The target was a DUF2850 domain-containing protein from Vibrio.

Target sequence: MAFTVITIGMLALIEFRKTQAQKALMGVWEETEVAAYAANTIHITDEGIYWNEDLISTHFAFDGETLEFNLGSSEQRYHLDRLRGTLVHLNGSYKAKYLKQSSKTYAFGSRARGR

Starting nanobody, numbered sequentially along the chain: QVQLQESGGGLVQAGGSLRLSCAASGSGYKPIGMGWYRQAPGKEREFVAGISRRIVESYADSVKGRFTISRDNAKNTVYLQMNSLKPEDTAVYYCAVVDRNFFGFVSPNRNGFQYWGQGTQVTVSS

This is the structural model for those sequences.
Amino acid sequence: MAFTVITIGMLALIEFRKTQAQKALMGVWEETEVAAYAANTIHITDEGIYWNEDLISTHFAFDGETLEFNLGSSEQRYHLDRLRGTLVHLNGSYKAKYLKQSSKTYAFGSRARGR
Amino acid sequence: QVQLQESGGGLVQAGGSLRLSCAASGSGYKPIGMGWYRQAPGKEREFVAGISRRIVESYADSVKGRFTISRDNAKNTVYLQMNSLKPEDTAVYYCAVVDRNFFGFVSPNRNGFQYWGQGTQVTVSS
Repeated sequence: MAFTVITIGMLALIEFRKTQAQKALMGVWEETEVAAYAANTIHITDEGIYWNEDLISTHFAFDGETLEFNLGSSEQRYHLDRLRGTLVHLNGSYKAKYLKQSSKTYAFGSRARGR
Repeated sequence: QVQLQESGGGLVQAGGSLRLSCAASGSGYKPIGMGWYRQAPGKEREFVAGISRRIVESYADSVKGRFTISRDNAKNTVYLQMNSLKPEDTAVYYCAVVDRNFFGFVSPNRNGFQYWGQGTQVTVSS
């Protein structure tokens, strides 16, 4: 009886955390700890991943912590830290760090392109 | 290979204005950041202003309110409007760009530009 209730509670918590992590992954991510004029941007959508407004992958996997996708023959891995609100490139030439942007601060495409 | 063509320098009286231009060219080149550095005789090169492809502007404290950076992405051209010029603004002004591709090496200075032009002299007389 007690072990069954604990197990069900653990499974529910795991699924809730995955759902919240999925929601946290989607959006526009701006590189931090670099000059603003040199910051790269990643936009993660249901349709794919955009790098500096260019579509670079239409397929990705996410387990609630690690984002994975292929770019050509190279596998790319990013870690989502929901507590810090960061996305970190794990296997790049450096550990690029990104912060999620609010929709009020950054409008994808039109304002930046239309300037 | 990236080529940078600067123009607009010259001699101007204190309180005057100049506008610098710099076009970046190269097959398919789309720099992430464009901007300006300057170097006065006997001094280290210093950052003046930078602007991203999304028109996010950055300025050195010494030029805020007097200089305005702008950018035309269709022409890959950056501009620096310099108003209320002072003798201490006298320097060679260098156009600069940064292009950080996904797989490429990051510049040794993650906050710095990668390529510079030949420079254009700005002289502000008192």

All structures and changes in binding described here were computed predictions, and none was confirmed by measurement.

The first candidate carried Lys30His in the binder's CDR1 and Ile51Leu in CDR2. The starting nanobody had no reliable placement on the target, so the old residues' contacts were unknown. This candidate was expected to be a weaker binder. Its placement was also uncertain, and the starting nanobody remained the current lead.

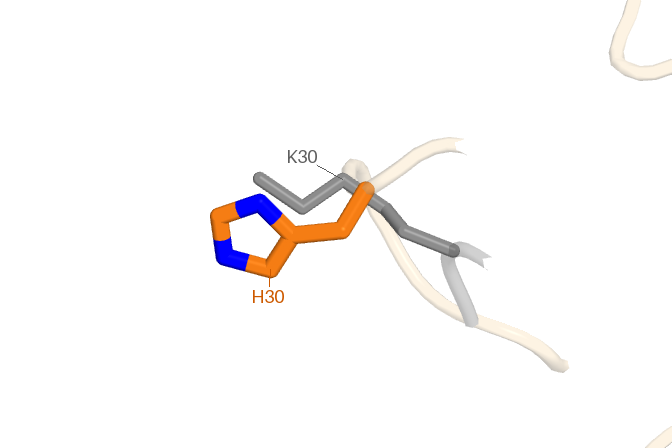
Lys30His, with the old binder laid onto the new pose (old side chain gray, new orange); target residues, blue in close-ups, were too distant to draw. Each close-up shows one of several predicted models, with close polar atoms joined by dashes; the description keeps to bonds found in a majority of the models.

Next, Ile32Arg put a charge into CDR1 and Phe102Tyr added a hydroxyl in CDR3, at positions with no known partners. The result was expected to be a weaker binder than the current lead and was dropped. No dependable pose emerged to explain why.

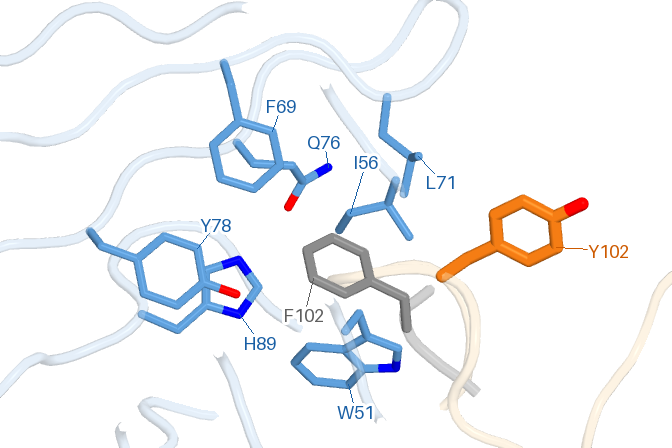
Phe102Tyr among target residues including Trp51, Ile56, Leu71 and His89.

Ser52Ile in CDR2 and Val98Leu in CDR3 introduced larger aliphatic side chains where the original contacts were unresolved. A weaker binder was expected, so neither was kept. Crowding was conceivable, but the model was too uncertain to show it.

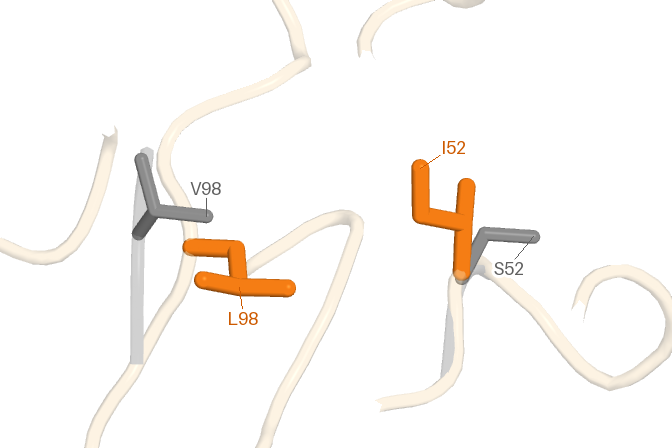
Ser52Ile and Val98Leu, with the old binder laid onto the new pose and no target residue near enough to draw.

The following candidate paired Ile32Trp with Ser52Val, neither old residue having an assignable contact. It was expected to be a weaker binder, could not be placed reliably and was set aside. Both valine and isoleucine removed the hydroxyl at binder position 52, a possible cost, although neither was tried alone.

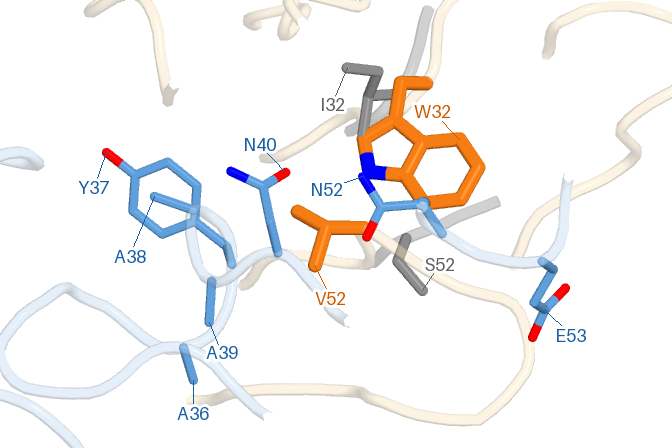
Ile32Trp and Ser52Val near target Ala36 to Asn40, Asn52 and Glu53, with the old binder laid onto the new pose.

Ile51Met gave CDR2 a more flexible side chain, and Phe113Tyr added a hydroxyl to a CDR3 ring. Neither original residue had an identified partner. This candidate was expected to bind more weakly, leaving the current lead in place. Its orientation was too doubtful to suggest a cause.

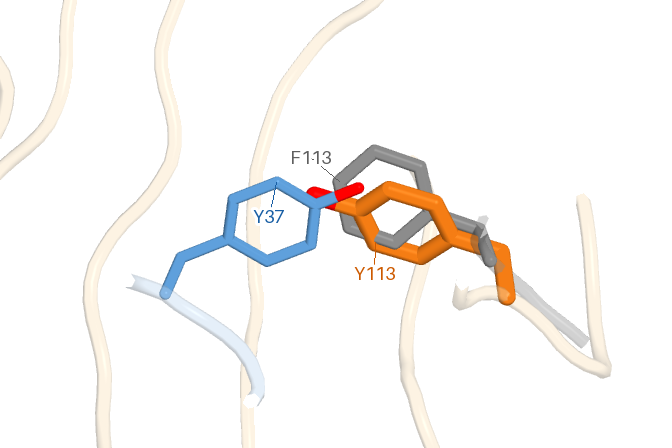
Phe113Tyr beside target Tyr37.

Val56Thr made CDR2 more polar, while Phe103Gly removed an aromatic ring from CDR3. What the old side chains touched was unknown. The pair was expected to give a weaker binder and was discarded. Lost hydrophobic surface or a looser loop might have been responsible, but no trustworthy pose supported either idea.

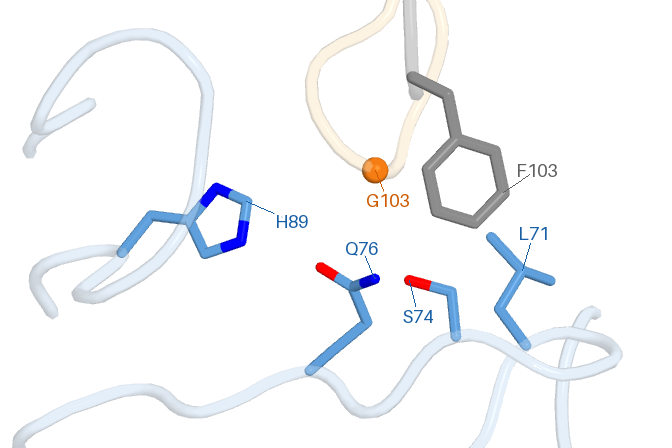
Phe103Gly near target Leu71, Ser74, Gln76 and His89.

Ser52Thr in CDR2 came with Arg110Gly in CDR3, again without known prior contacts. The expectation was a weaker binder, and the current lead stood. The pose stayed unresolved. Threonine kept the hydroxyl but shared the branching of valine and isoleucine, so bulk near the backbone fitted all three better than hydroxyl loss did. The accompanying replacements could equally have been responsible.

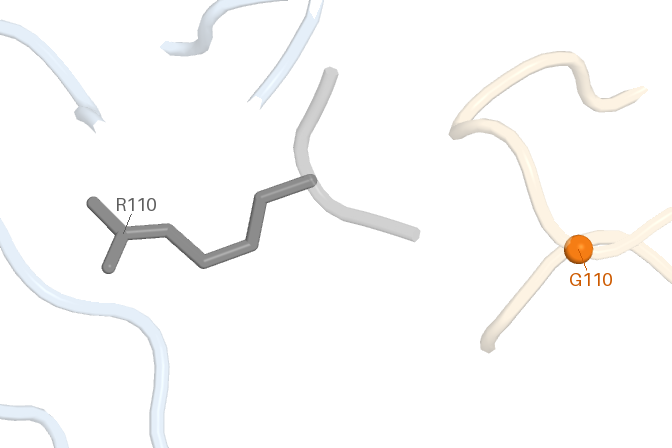
Arg110Gly, with the old binder laid onto the new pose and no target residue within drawing distance.

Arg54Asn removed a positive charge from CDR2, and Asn111Tyr added a ring to CDR3. The old residues' partners could not be assigned. Together they were expected to make a weaker binder and were not retained. Losing a charge interaction was plausible, though the uncertain placement could not establish it.

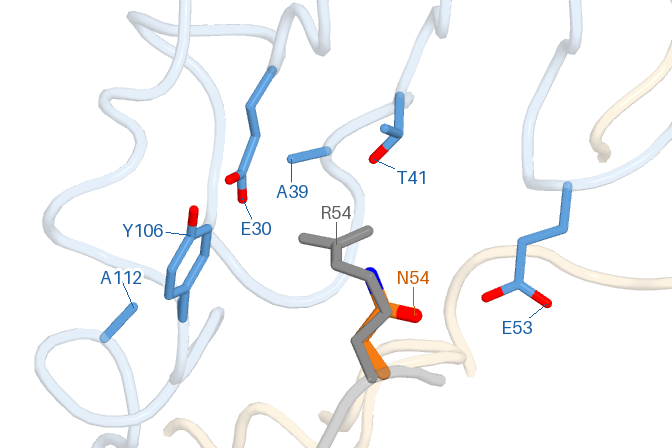
Arg54Asn near target residues including Glu30, Thr41 and Tyr106.

Ile55Gly in CDR2 and Phe103Glu in CDR3 replaced two hydrophobic side chains whose contacts were undetermined. The candidate was expected to bind about as well as the current lead, which was kept. Without a credible pose, two neutral replacements could not be told apart from two opposing ones.

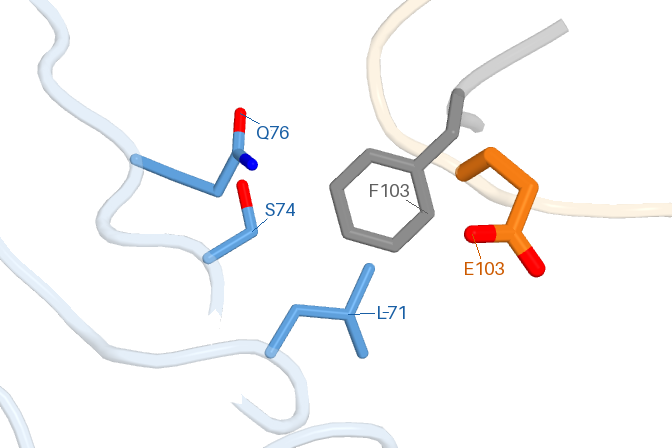
Phe103Glu near target Leu71, Ser74 and Gln76.

Gly50Phe and Ser52Thr both added bulk to CDR2, at positions lacking established contacts. A weaker binder was expected, and the pair was dropped. No reliable placement followed. The result fitted a cost for branching at binder position 52, but putting a ring in place of glycine could have been disruptive by itself.

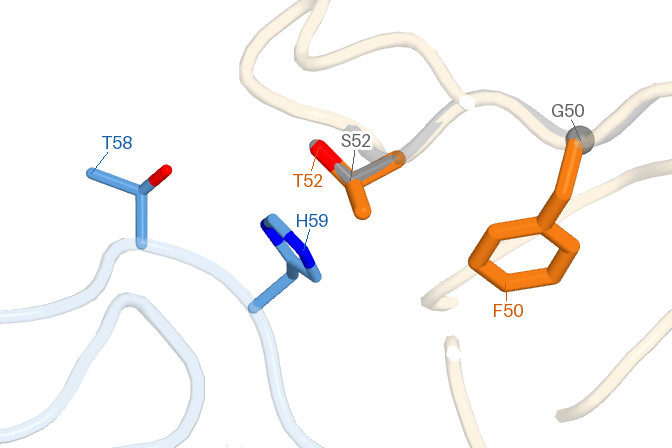
Gly50Phe and Ser52Thr near target Thr58 and His59, with the old binder laid onto the new pose.

Within CDR3, Arg100Thr removed a long charged side chain and Phe102Trp enlarged a ring. Neither old residue had a known partner. This candidate was expected to be a weaker binder, so the starting nanobody stayed the current lead. The model was too uncertain to assign a cause.

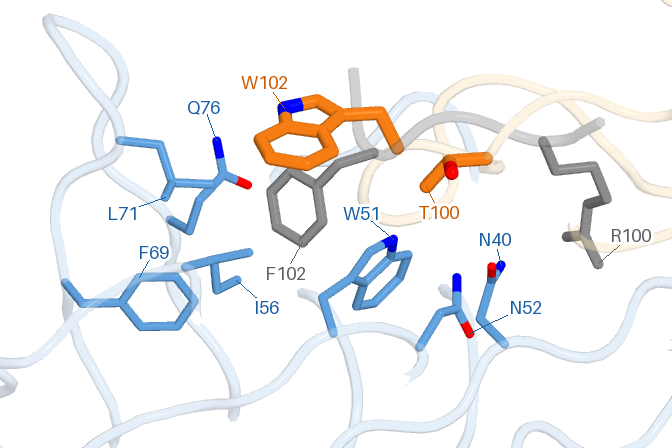
Arg100Thr and Phe102Trp among target residues including Asn40, Trp51, Ile56 and Leu71.

Ile55Glu put an acid into CDR2, and Phe102Pro put a compact, rigid residue into CDR3, both at positions with unresolved contacts. The candidate was expected to be a far stronger binder and became the current lead. It adopted a defined pose, with binder Glu55 resting against target Ala112. Binder Pro102 nestled against target Trp51, His89 and Tyr94, and its backbone hydrogen-bonded with target Ser93. Proline may have held CDR3 in a shape that suited this aromatic patch, as phenylalanine, tyrosine and tryptophan had not, although its effect was not isolated from that of Glu55.

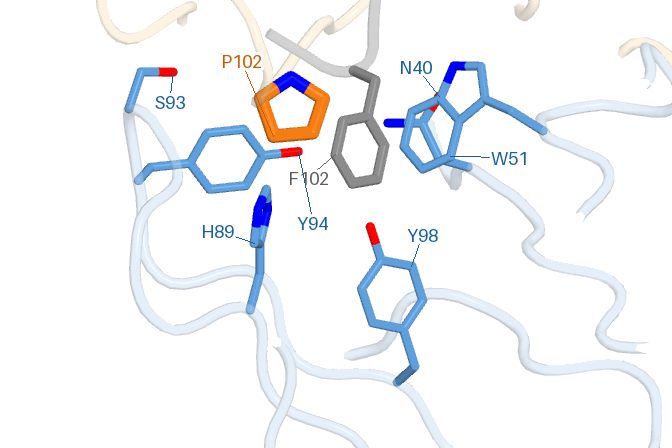
Phe102Pro among target residues including Trp51, His89, Ser93 and Tyr94, with the old binder laid onto the new pose.

Glu55Gly then removed the CDR2 side chain lying against target Ala112, while Gly104Arg changed a CDR3 residue that only grazed target Ser93. A stronger binder was expected, and both replacements were carried forward. Binder Gly55 had no consistent target contact, but the backbone of binder Arg104 hydrogen-bonded to target Ser93. Elsewhere, binder Phe103 gained contact with target Ile56, and binder Arg110 lost a hydrogen bond to the backbone of target Glu33. Because the new bond used its backbone, arginine may have helped by restraining the loop more than by adding charge, though the two replacements could not be separated.

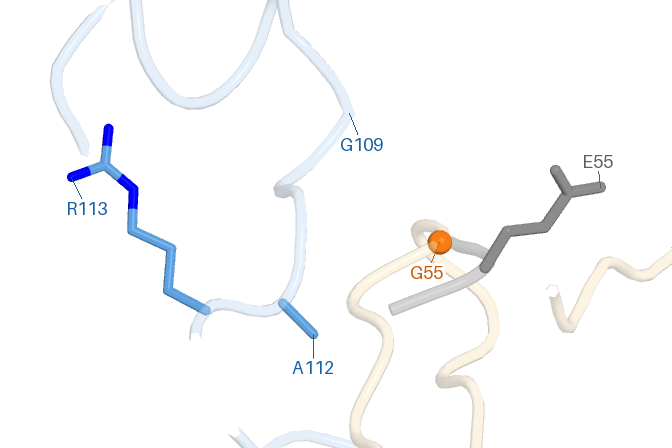
Glu55Gly near target Gly109, Ala112 and Arg113.

Tyr29Phe removed a hydroxyl from a CDR1 residue with no lasting target contact, and Phe105Val shrank a CDR3 residue that brushed target Ser93. This candidate was expected to be a stronger binder and took over as the current lead. The new residues' own contacts were unchanged and did not explain the gain. However, binder Ser52 formed a backbone-to-backbone hydrogen bond with target Tyr37, and binder Arg110 settled against target Tyr94, while binder Phe113 lost its packing against target Tyr37. An indirect adjustment of the loops seemed the likeliest reason.

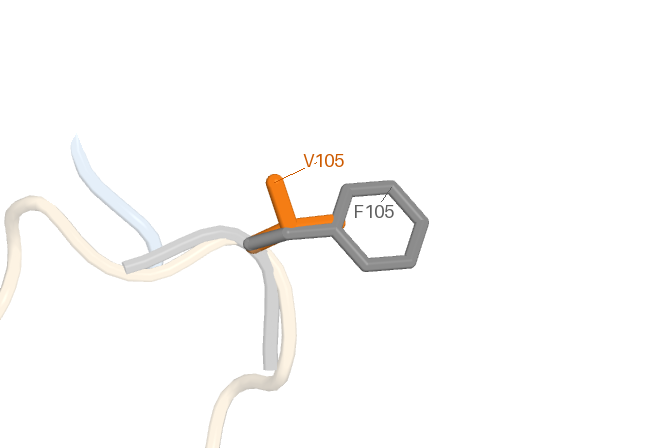
Phe105Val, with no target residue close enough to draw.

Ser58Ile enlarged a CDR2 residue that sat against target Tyr37, and Asp99Glu lengthened a CDR3 acid with no regular target partner. The pair was expected to give a weaker binder and was not kept. Binder Ile58 only skimmed target Ala36 and Tyr37, binder Glu99 still lacked a partner, and the backbone bond between binder Ser52 and target Tyr37 disappeared. Isoleucine may have nudged CDR2 away from this target loop, though an indirect effect of Glu99 remained possible.

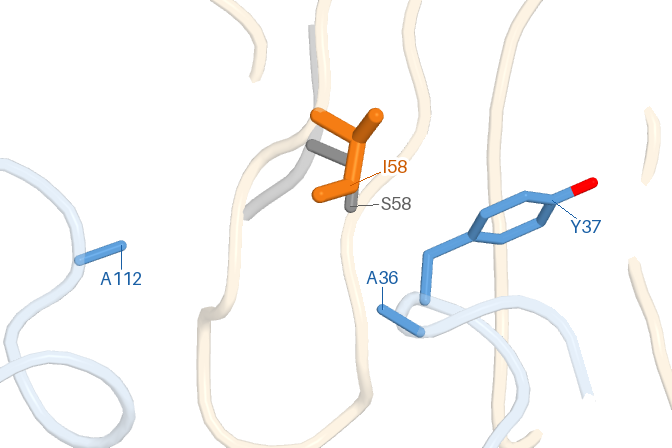
Ser58Ile near target Ala36, Tyr37 and Ala112.

The best design overall carried Tyr29Phe, Ile55Gly, Phe102Pro, Gly104Arg and Phe105Val. It was expected to be a far stronger binder than the starting nanobody, and its interface was predicted with moderate confidence.

Final sequence: QVQLQESGGGLVQAGGSLRLSCAASGSGFKPIGMGWYRQAPGKEREFVAGISRRGVESYADSVKGRFTISRDNAKNTVYLQMNSLKPEDTAVYYCAVVDRNPFRVVSPNRNGFQYWGQGTQVTVSS

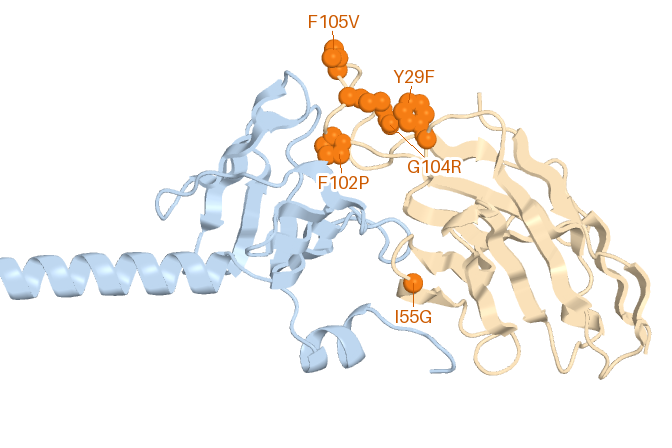
The whole final complex, with the target pale blue, the binder pale orange and side chains that differed from the start as orange spheres.

The predictions favored a CDR3 fitted to the target's aromatic and hydrophobic surface. Proline at binder position 102 met target Trp51, His89 and Tyr94, while the ring of binder Phe103 covered target Trp51, Ile56 and Leu71. The backbones of binder residues 102 and 104, together with binder Ser107, hydrogen-bonded with target Ser93.

They also favored a close fit around the target's Ala36 to Asn40 loop. Small serines at binder positions 52 and 58 and the framework aromatics Tyr37 and Phe47 surrounded the target's own Tyr37, and the binder's aliphatic Ile32, Val56 and Val98 lay against the neighboring alanines. Salt bridges completed the modelled interface: binder Arg53, Arg54, Arg100 and Arg110 paired with target Asp54, Glu30, Glu31 and Glu33 respectively, and binder Glu57 with target Arg113. Binder position 55 appeared to need no side chain.

The predictions disfavored candidates with branched side chains at binder positions 52 or 58, large aromatics at 50 or 102, arginine or tryptophan at 32, or the loss of arginine at 54, 100 or 110. Every candidate changed two residues together, so each of these preferences remained an inference.